# Designing a nanobody against RNA polymerase sigma-E factor

The target is RNA polymerase sigma-E factor from Actinomycetes: MRAAEERRYTEYVTERLPVLRRTALLLCGDRHRADDVVQAAITRLYLHWNRASAARNMDAYVRTIVVRAFLNEQRRGWFQRVSLVGGPGETPVPPAPSGPDVELRSVVDAALARVPPRQRAALVLRFLCDLSVAEVAEHLGCSVGNVKSLTTHGLRALRRQFGEHPMTTLGME

The starting nanobody, numbered sequentially rather than by an antibody scheme: EVQLVESGGGLVQTGDSLRLSCAASGSDFSDNPRAWFRQAPGKQRELVARVSIFGTKTYADFAKVRFTISRDTAKQTVYLQMSSLRPEDTAVYYCAVRLIILKYWGQGTQVTVSS

Here is the predicted structure of the unmutated complex.
Amino acid sequence: MRAAEERRYTEYVTERLPVLRRTALLLCGDRHRADDVVQAAITRLYLHWNRASAARNMDAYVRTIVVRAFLNEQRRGWFQRVSLVGGPGETPVPPAPSGPDVELRSVVDAALARVPPRQRAALVLRFLCDLSVAEVAEHLGCSVGNVKSLTTHGLRALRRQFGEHPMTTLGME
Amino acid sequence: EVQLVESGGGLVQTGDSLRLSCAASGSDFSDNPRAWFRQAPGKQRELVARVSIFGTKTYADFAKVRFTISRDTAKQTVYLQMSSLRPEDTAVYYCAVRLIILKYWGQGTQVTVSS
């Protein structure tokens, strides 16, 4: 990579690093796995910078890299979960943030962390990453019906956190 | 507290251009999707344009050629540049922030396009 291209790469990544970190954290639900996803995503972007920077929509290209990095980490995480002895392996999730000064984004992110991992992934990919049902199905390697089911169950789980009806909120979309 | 404040609406003539602004405050929405919707009298609220957290822009069919969404992340502001306005573009225009499944709405700004 030439020096001018490397400077553009560094500026691009630096500007978007907060978005990459938040997206990875929401997808993975764990800071260490999220850090691995971000590292993999920026590494892949570096290796493919000429193609990414020439893309008609560079941000869509980066989105694909992040999703693929998540899928690779999810495969690794699945292997680790299969190794665990059964039973409720989750530590109790702390109560959702509350109070008059709590930032709403933090409340939503905390609620997402309490959603089962595959349902959370479907919600994040559909609504934060702006993927269609078909695109999510392709990336997750499952049917469109499975994505719709994951989305429905994920929205139901979020409704329990907020006491609001998720379908009414989404209907305003 | 979260606030979305639209501005830039008004009465214009057919063929005019208009730029709407929506400033967000009370939280950092730099990494949330932003959108414009509109609602004409007696109709359902409809998407006009959306920009994702990665900068991907999506437009309704009626807006693809004539409208442009953009954002200034540092100012927490999203814009809708509307050109070649028509009477059927008359509506209240709302900006929105998507918090995954929840949307926050501004109060709306009236755009009226006369013949």

All structures and binding outcomes here are a model's predictions, not measurements.

## 1. S27R and R50Y

The first variant puts arginine in place of Ser27 in the binder's CDR1 and tyrosine in place of Arg50 in CDR2. The starting design, our first baseline, cannot be placed reliably on the target, so neither residue has assignable contacts.

The pair is expected to hurt and is dropped. The placement remains uncertain, leaving no structural explanation.

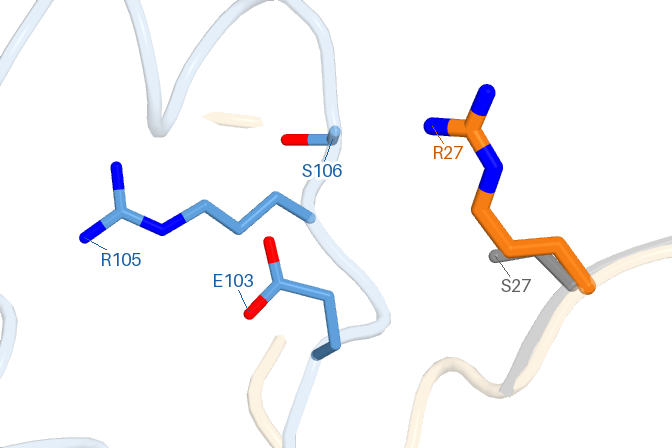
S27R with target Glu103, Arg105 and Ser106, showing the old side chain in gray, the new one in orange and target residues in blue. Dashes in these pictures mark polar contacts in a single prediction; the text counts only contacts that most of the models share.

## 2. F54S and L99M

Binder Phe54 in CDR2 shrinks to serine, and Leu99 in CDR3 becomes the more flexible methionine. Neither has defined partners in the baseline.

By the model, this variant is less likely to bind, so the baseline stays. Again there is no dependable interface to interpret.

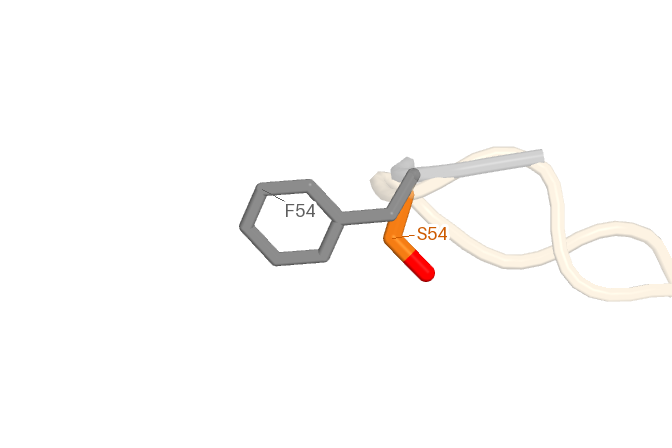
F54S, with the old binder laid onto the new pose and no target residue near enough to draw.

## 3. N32E

Asn32 in the binder's CDR1, also without established contacts, becomes the longer, negatively charged glutamate.

The variant is far superior by the score and becomes the baseline. The nanobody now has a defined position, with Glu32 forming salt bridges to target Arg22 and Arg105. These arginines belong to helices far apart in sequence, and an acid reaching both probably anchors the binder.

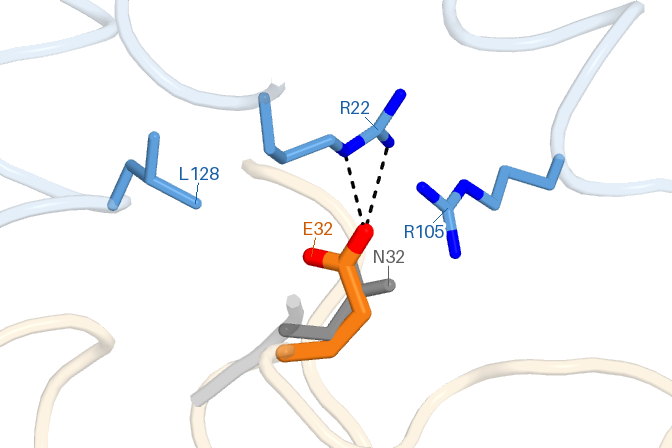
N32E with target Arg22, Arg105 and Leu128.

## 4. F29I and L102V

Binder Phe29, which grazes target Arg105 from CDR1, becomes isoleucine. Leu102 in CDR3, which rests against target Leu104, Val108, Gly171 and Met172, shortens to valine.

These substitutions are expected to hurt badly and are discarded. The model can no longer place the binder with confidence. Valine may be too short for the hydrophobic patch that leucine covers, although F29I could also contribute.

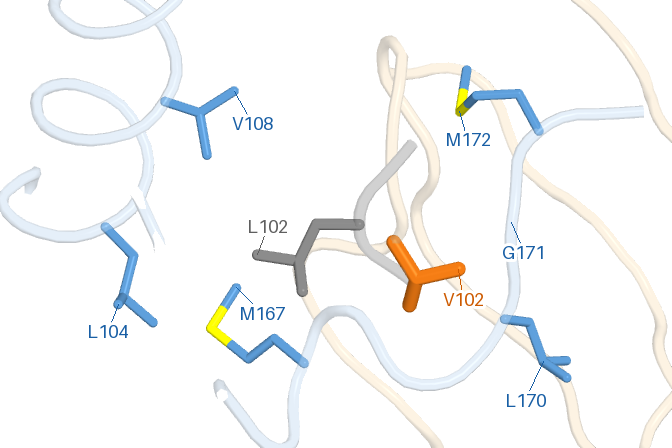
L102V with target Leu104, Val108, Met167, Leu170, Gly171 and Met172.

## 5. D31Y and F54W

In CDR1, Asp31 lies against target Val19 and becomes tyrosine. Binder Phe54, which contacts target Val19, Leu20, Thr23, Arg63 and Cys129, grows to tryptophan.

The model rates this variant much more likely to bind, and both substitutions carry forward. Tyr31 covers target Pro18 as well as Val19. Trp54 additionally reaches target Asp59 and Val62 and hydrogen-bonds to Thr23. Elsewhere, binder Asp28 gains a salt bridge to target Arg105, while binder Ile53 loses some packing.

Tyrosine plausibly suits a nonpolar surface better than aspartate, and tryptophan offers a broader ring system with a hydrogen-bond donor. Their contributions cannot be separated.

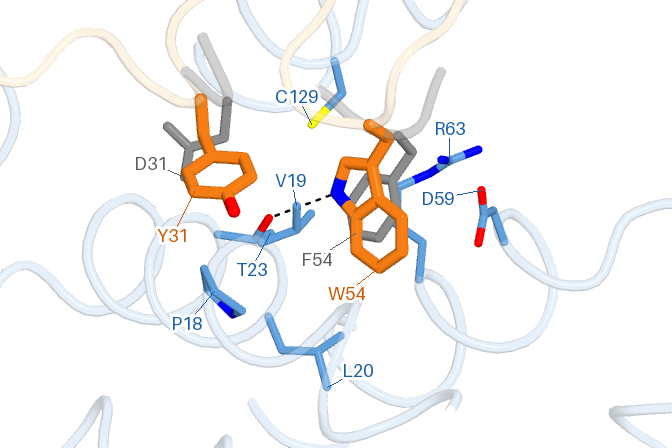
F54W and D31Y with target Pro18, Val19, Leu20, Thr23, Asp59, Arg63 and Cys129.

## 6. E32D

Binder Glu32, paired with target Arg22 and Arg105, becomes aspartate, one carbon shorter.

The score is essentially unchanged, and the baseline keeps glutamate. Asp32 bridges the same arginines, suggesting that charge matters more here than exact length. Target Arg105 also picks up packing from binder Phe29 and loses its salt bridge to binder Asp28.

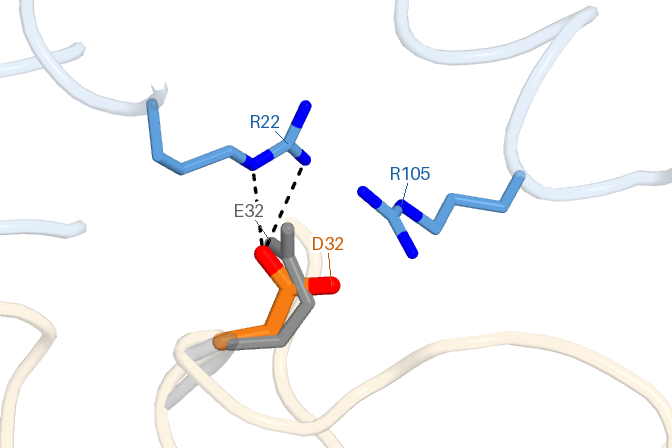
E32D with target Arg22 and Arg105.

## 7. Y104T

Threonine replaces the binder's Tyr104, a CDR3 residue that leans on the target's Leu104 and Gly171.

This is expected neither to help nor to hurt, and tyrosine stays. Threonine only brushes target Leu104, so the ring's packing appears to contribute little.

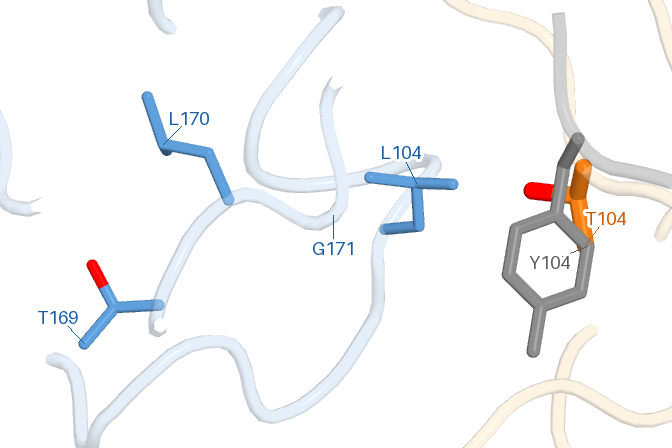
Binder Y104T with target Leu104, Thr169, Leu170 and Gly171.

## 8. R50L and L99K

Binder Arg50, which forms a salt bridge with target Asp130, becomes leucine. Binder Leu99, nestled against target Leu104 and Val108, becomes lysine.

The result is inferior by the score and is set aside. Leu50 still touches target Asp130 but cannot pair with its charge. Lys99 keeps contact with target Val108 and gains a salt bridge to Asp109, yet sits near the positive Arg22. The lost pairing at position 50, repulsion at position 99, or both may outweigh the new bridge.

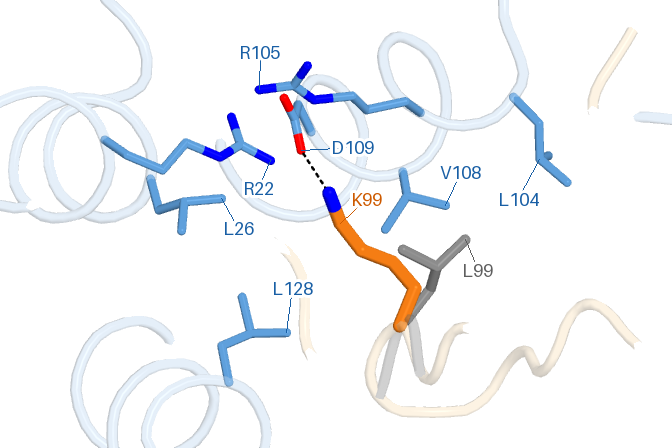
L99K with target Arg22, Leu104, Val108, Asp109 and neighboring residues.

## 9. F29L and R98I

Binder Phe29, now without a consistent target contact, becomes leucine. Arg98 in CDR3, which skims target Leu128, becomes isoleucine.

Together they are expected to help, and both join the baseline. Leu29 only just reaches target Leu104, and Ile98 stays at the fringe of target Leu128, so direct contacts hardly explain the gain. Binder Arg50 does acquire a hydrogen bond to the backbone of target Phe127, which may reflect a subtle resettling of the loops.

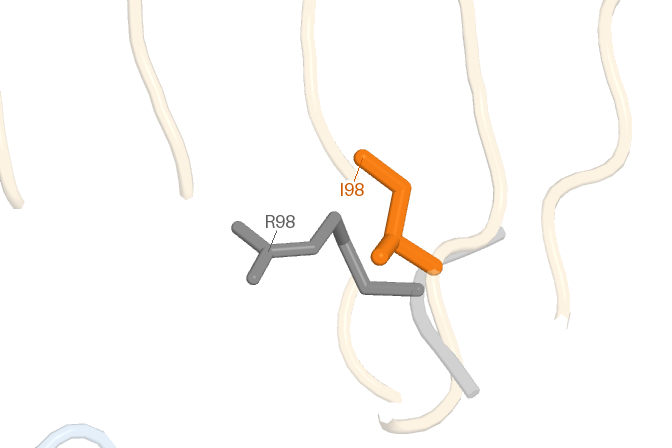
R98I, with no target residue close enough to be shown.

## 10. S27P and I100F

Proline replaces binder Ser27, which lightly touches target Glu103, Leu104 and Arg105. Phenylalanine replaces Ile100 in CDR3, which sits among target Leu112, Phe127, Leu128 and Leu158.

Binding is less likely, by the model, and the baseline holds. Pro27 rests on target Glu103. Phe100 gives up target Leu128 but spreads to Leu26, Val108, Leu123 and Val124. Other contacts rearrange, with binder Ile53 gaining packing and Val2 and Arg50 losing some. The bulky ring may disturb the fit despite touching more residues, or proline may constrain CDR1 unfavorably.

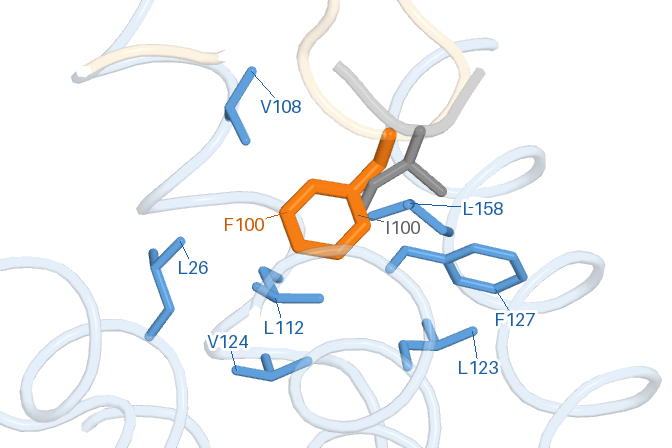
I100F with target Leu26, Val108, Leu112, Leu123, Val124, Phe127 and Leu158.

## 11. R50G and Y104F

Binder Arg50, which engages target Asp130 and the Phe127 backbone, is cut back to glycine. Binder Tyr104, lying on target Leu104, loses its hydroxyl to become phenylalanine.

By the score this variant is far inferior, and it is not kept. Gly50 makes no lasting contact, while Phe104 retains its packing. Since position 104 tolerates even threonine, losing arginine's salt bridge and hydrogen bond is the likelier cause, though it is not tested alone.

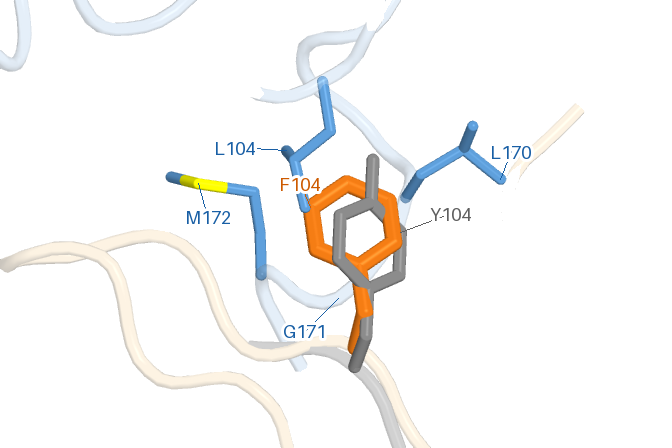
Binder Y104F with target Leu104, Leu170, Gly171 and Met172.

## 12. E32Q and S52L

Binder Glu32, the partner of target Arg22 and Arg105, becomes neutral glutamine. Ser52 in CDR2, tucked against target Cys129 and Asp130, grows to leucine.

The model finds this pair much less likely to bind, so neither is retained. Gln32 makes only glancing contact with the arginines, consistent with a need for negative charge. Leu52 contacts target Leu128 and Asp130, while binder Arg50 loses its hydrogen bond to target Phe127 and binder Trp54 loses target Cys129. Crowding at this target loop may compound the missing salt bridges.

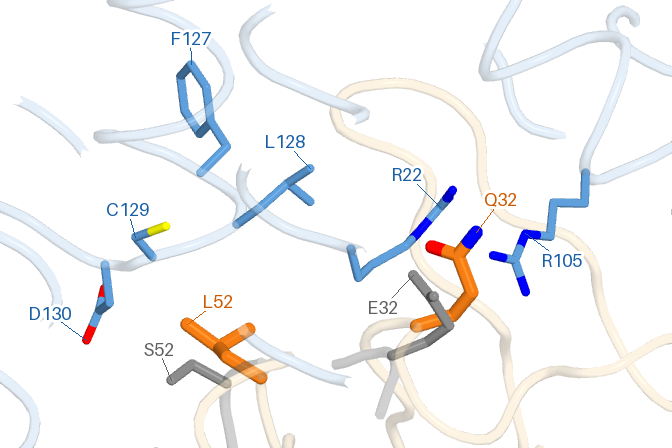
S52L and E32Q with target Arg22, Arg105, Phe127, Leu128, Cys129 and Asp130.

## 13. D28N

Asp28 in the binder's CDR1 holds target Arg105 through a salt bridge and a backbone hydrogen bond. Here it becomes uncharged asparagine.

By the model, the variant is about as likely to bind as the baseline, which keeps aspartate. Asn28 merely grazes target Glu103 and Arg105. This bridge seems dispensable, perhaps because binder Glu32 already pairs with the same arginine.

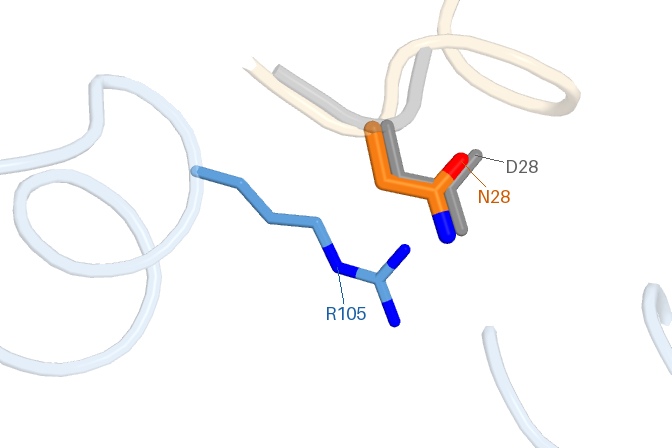
D28N with target Arg105.

## 14. I100L

Binder Ile100, surrounded by target Leu112, Phe127, Leu128 and Leu158, becomes its isomer leucine.

The substitution is expected to hurt, so isoleucine remains. Leu100 gains target Leu123 but loses Leu128 and Leu158, and binder Ile101 slips off target Arg159. Hydrophobicity alone seems insufficient. Isoleucine's branching close to the backbone probably fits this pocket better, which is also consistent with the phenylalanine variant.

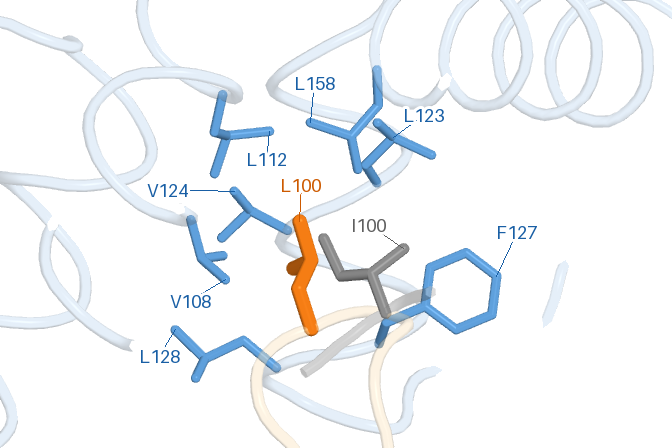
I100L with target Val108, Leu112, Leu123, Val124, Phe127, Leu128 and Leu158.

## 15. S52G and Y104G

Glycine replaces both binder Ser52, which contacts target Cys129 and Asp130, and binder Tyr104, which contacts target Leu104.

This variant is far inferior by the score and is dropped. Gly52 scarcely reaches target Asp130, and Gly104 has no stable partner. The nanobody shifts, losing the hold of its Asp28 on target Arg105. Reduced packing and extra backbone flexibility at either position could be responsible.

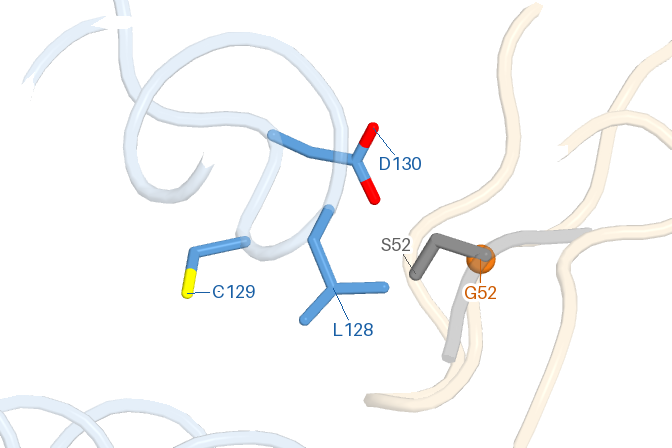
S52G with target Leu128, Cys129 and Asp130.

## What this target wants from a binder

The best design is variant 9, carrying F29L, D31Y, N32E, F54W and R98I. It is far superior to the start by the score, and its interface is confidently predicted.

Its sequence: EVQLVESGGGLVQTGDSLRLSCAASGSDLSYEPRAWFRQAPGKQRELVARVSIWGTKTYADFAKVRFTISRDTAKQTVYLQMSSLRPEDTAVYYCAVILIILKYWGQGTQVTVSS

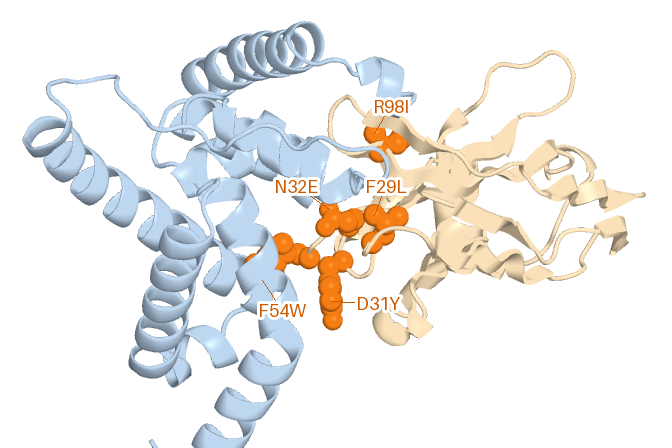
The whole final complex, with the target pale blue, the binder pale orange and side chains that differ from the start as orange spheres.

The predictions favor an acid at binder position 32, either glutamate or aspartate, to bridge target Arg22 and Arg105. They also appear to favor binder Arg50 facing target Asp130, with a small serine at position 52, although that evidence comes from paired substitutions.

For packing, the model favors binder Tyr31 and Trp54 together on the helical surface around target Val19, and binder Ile100 in the pocket of target Leu112, Phe127, Leu128 and Leu158. Binder Leu99, Ile101 and Leu102 extend that hydrophobic contact across target Leu104, Val108 and Phe162. The binder's charge at position 28 and ring at position 104 each look optional.

The predictions argue against leucine at binder position 100. With less certainty about individual blame, they also disfavor neutralizing position 32, removing Arg50, placing leucine or glycine at 52, adding positive charge at 99, enlarging 100 and shortening 102.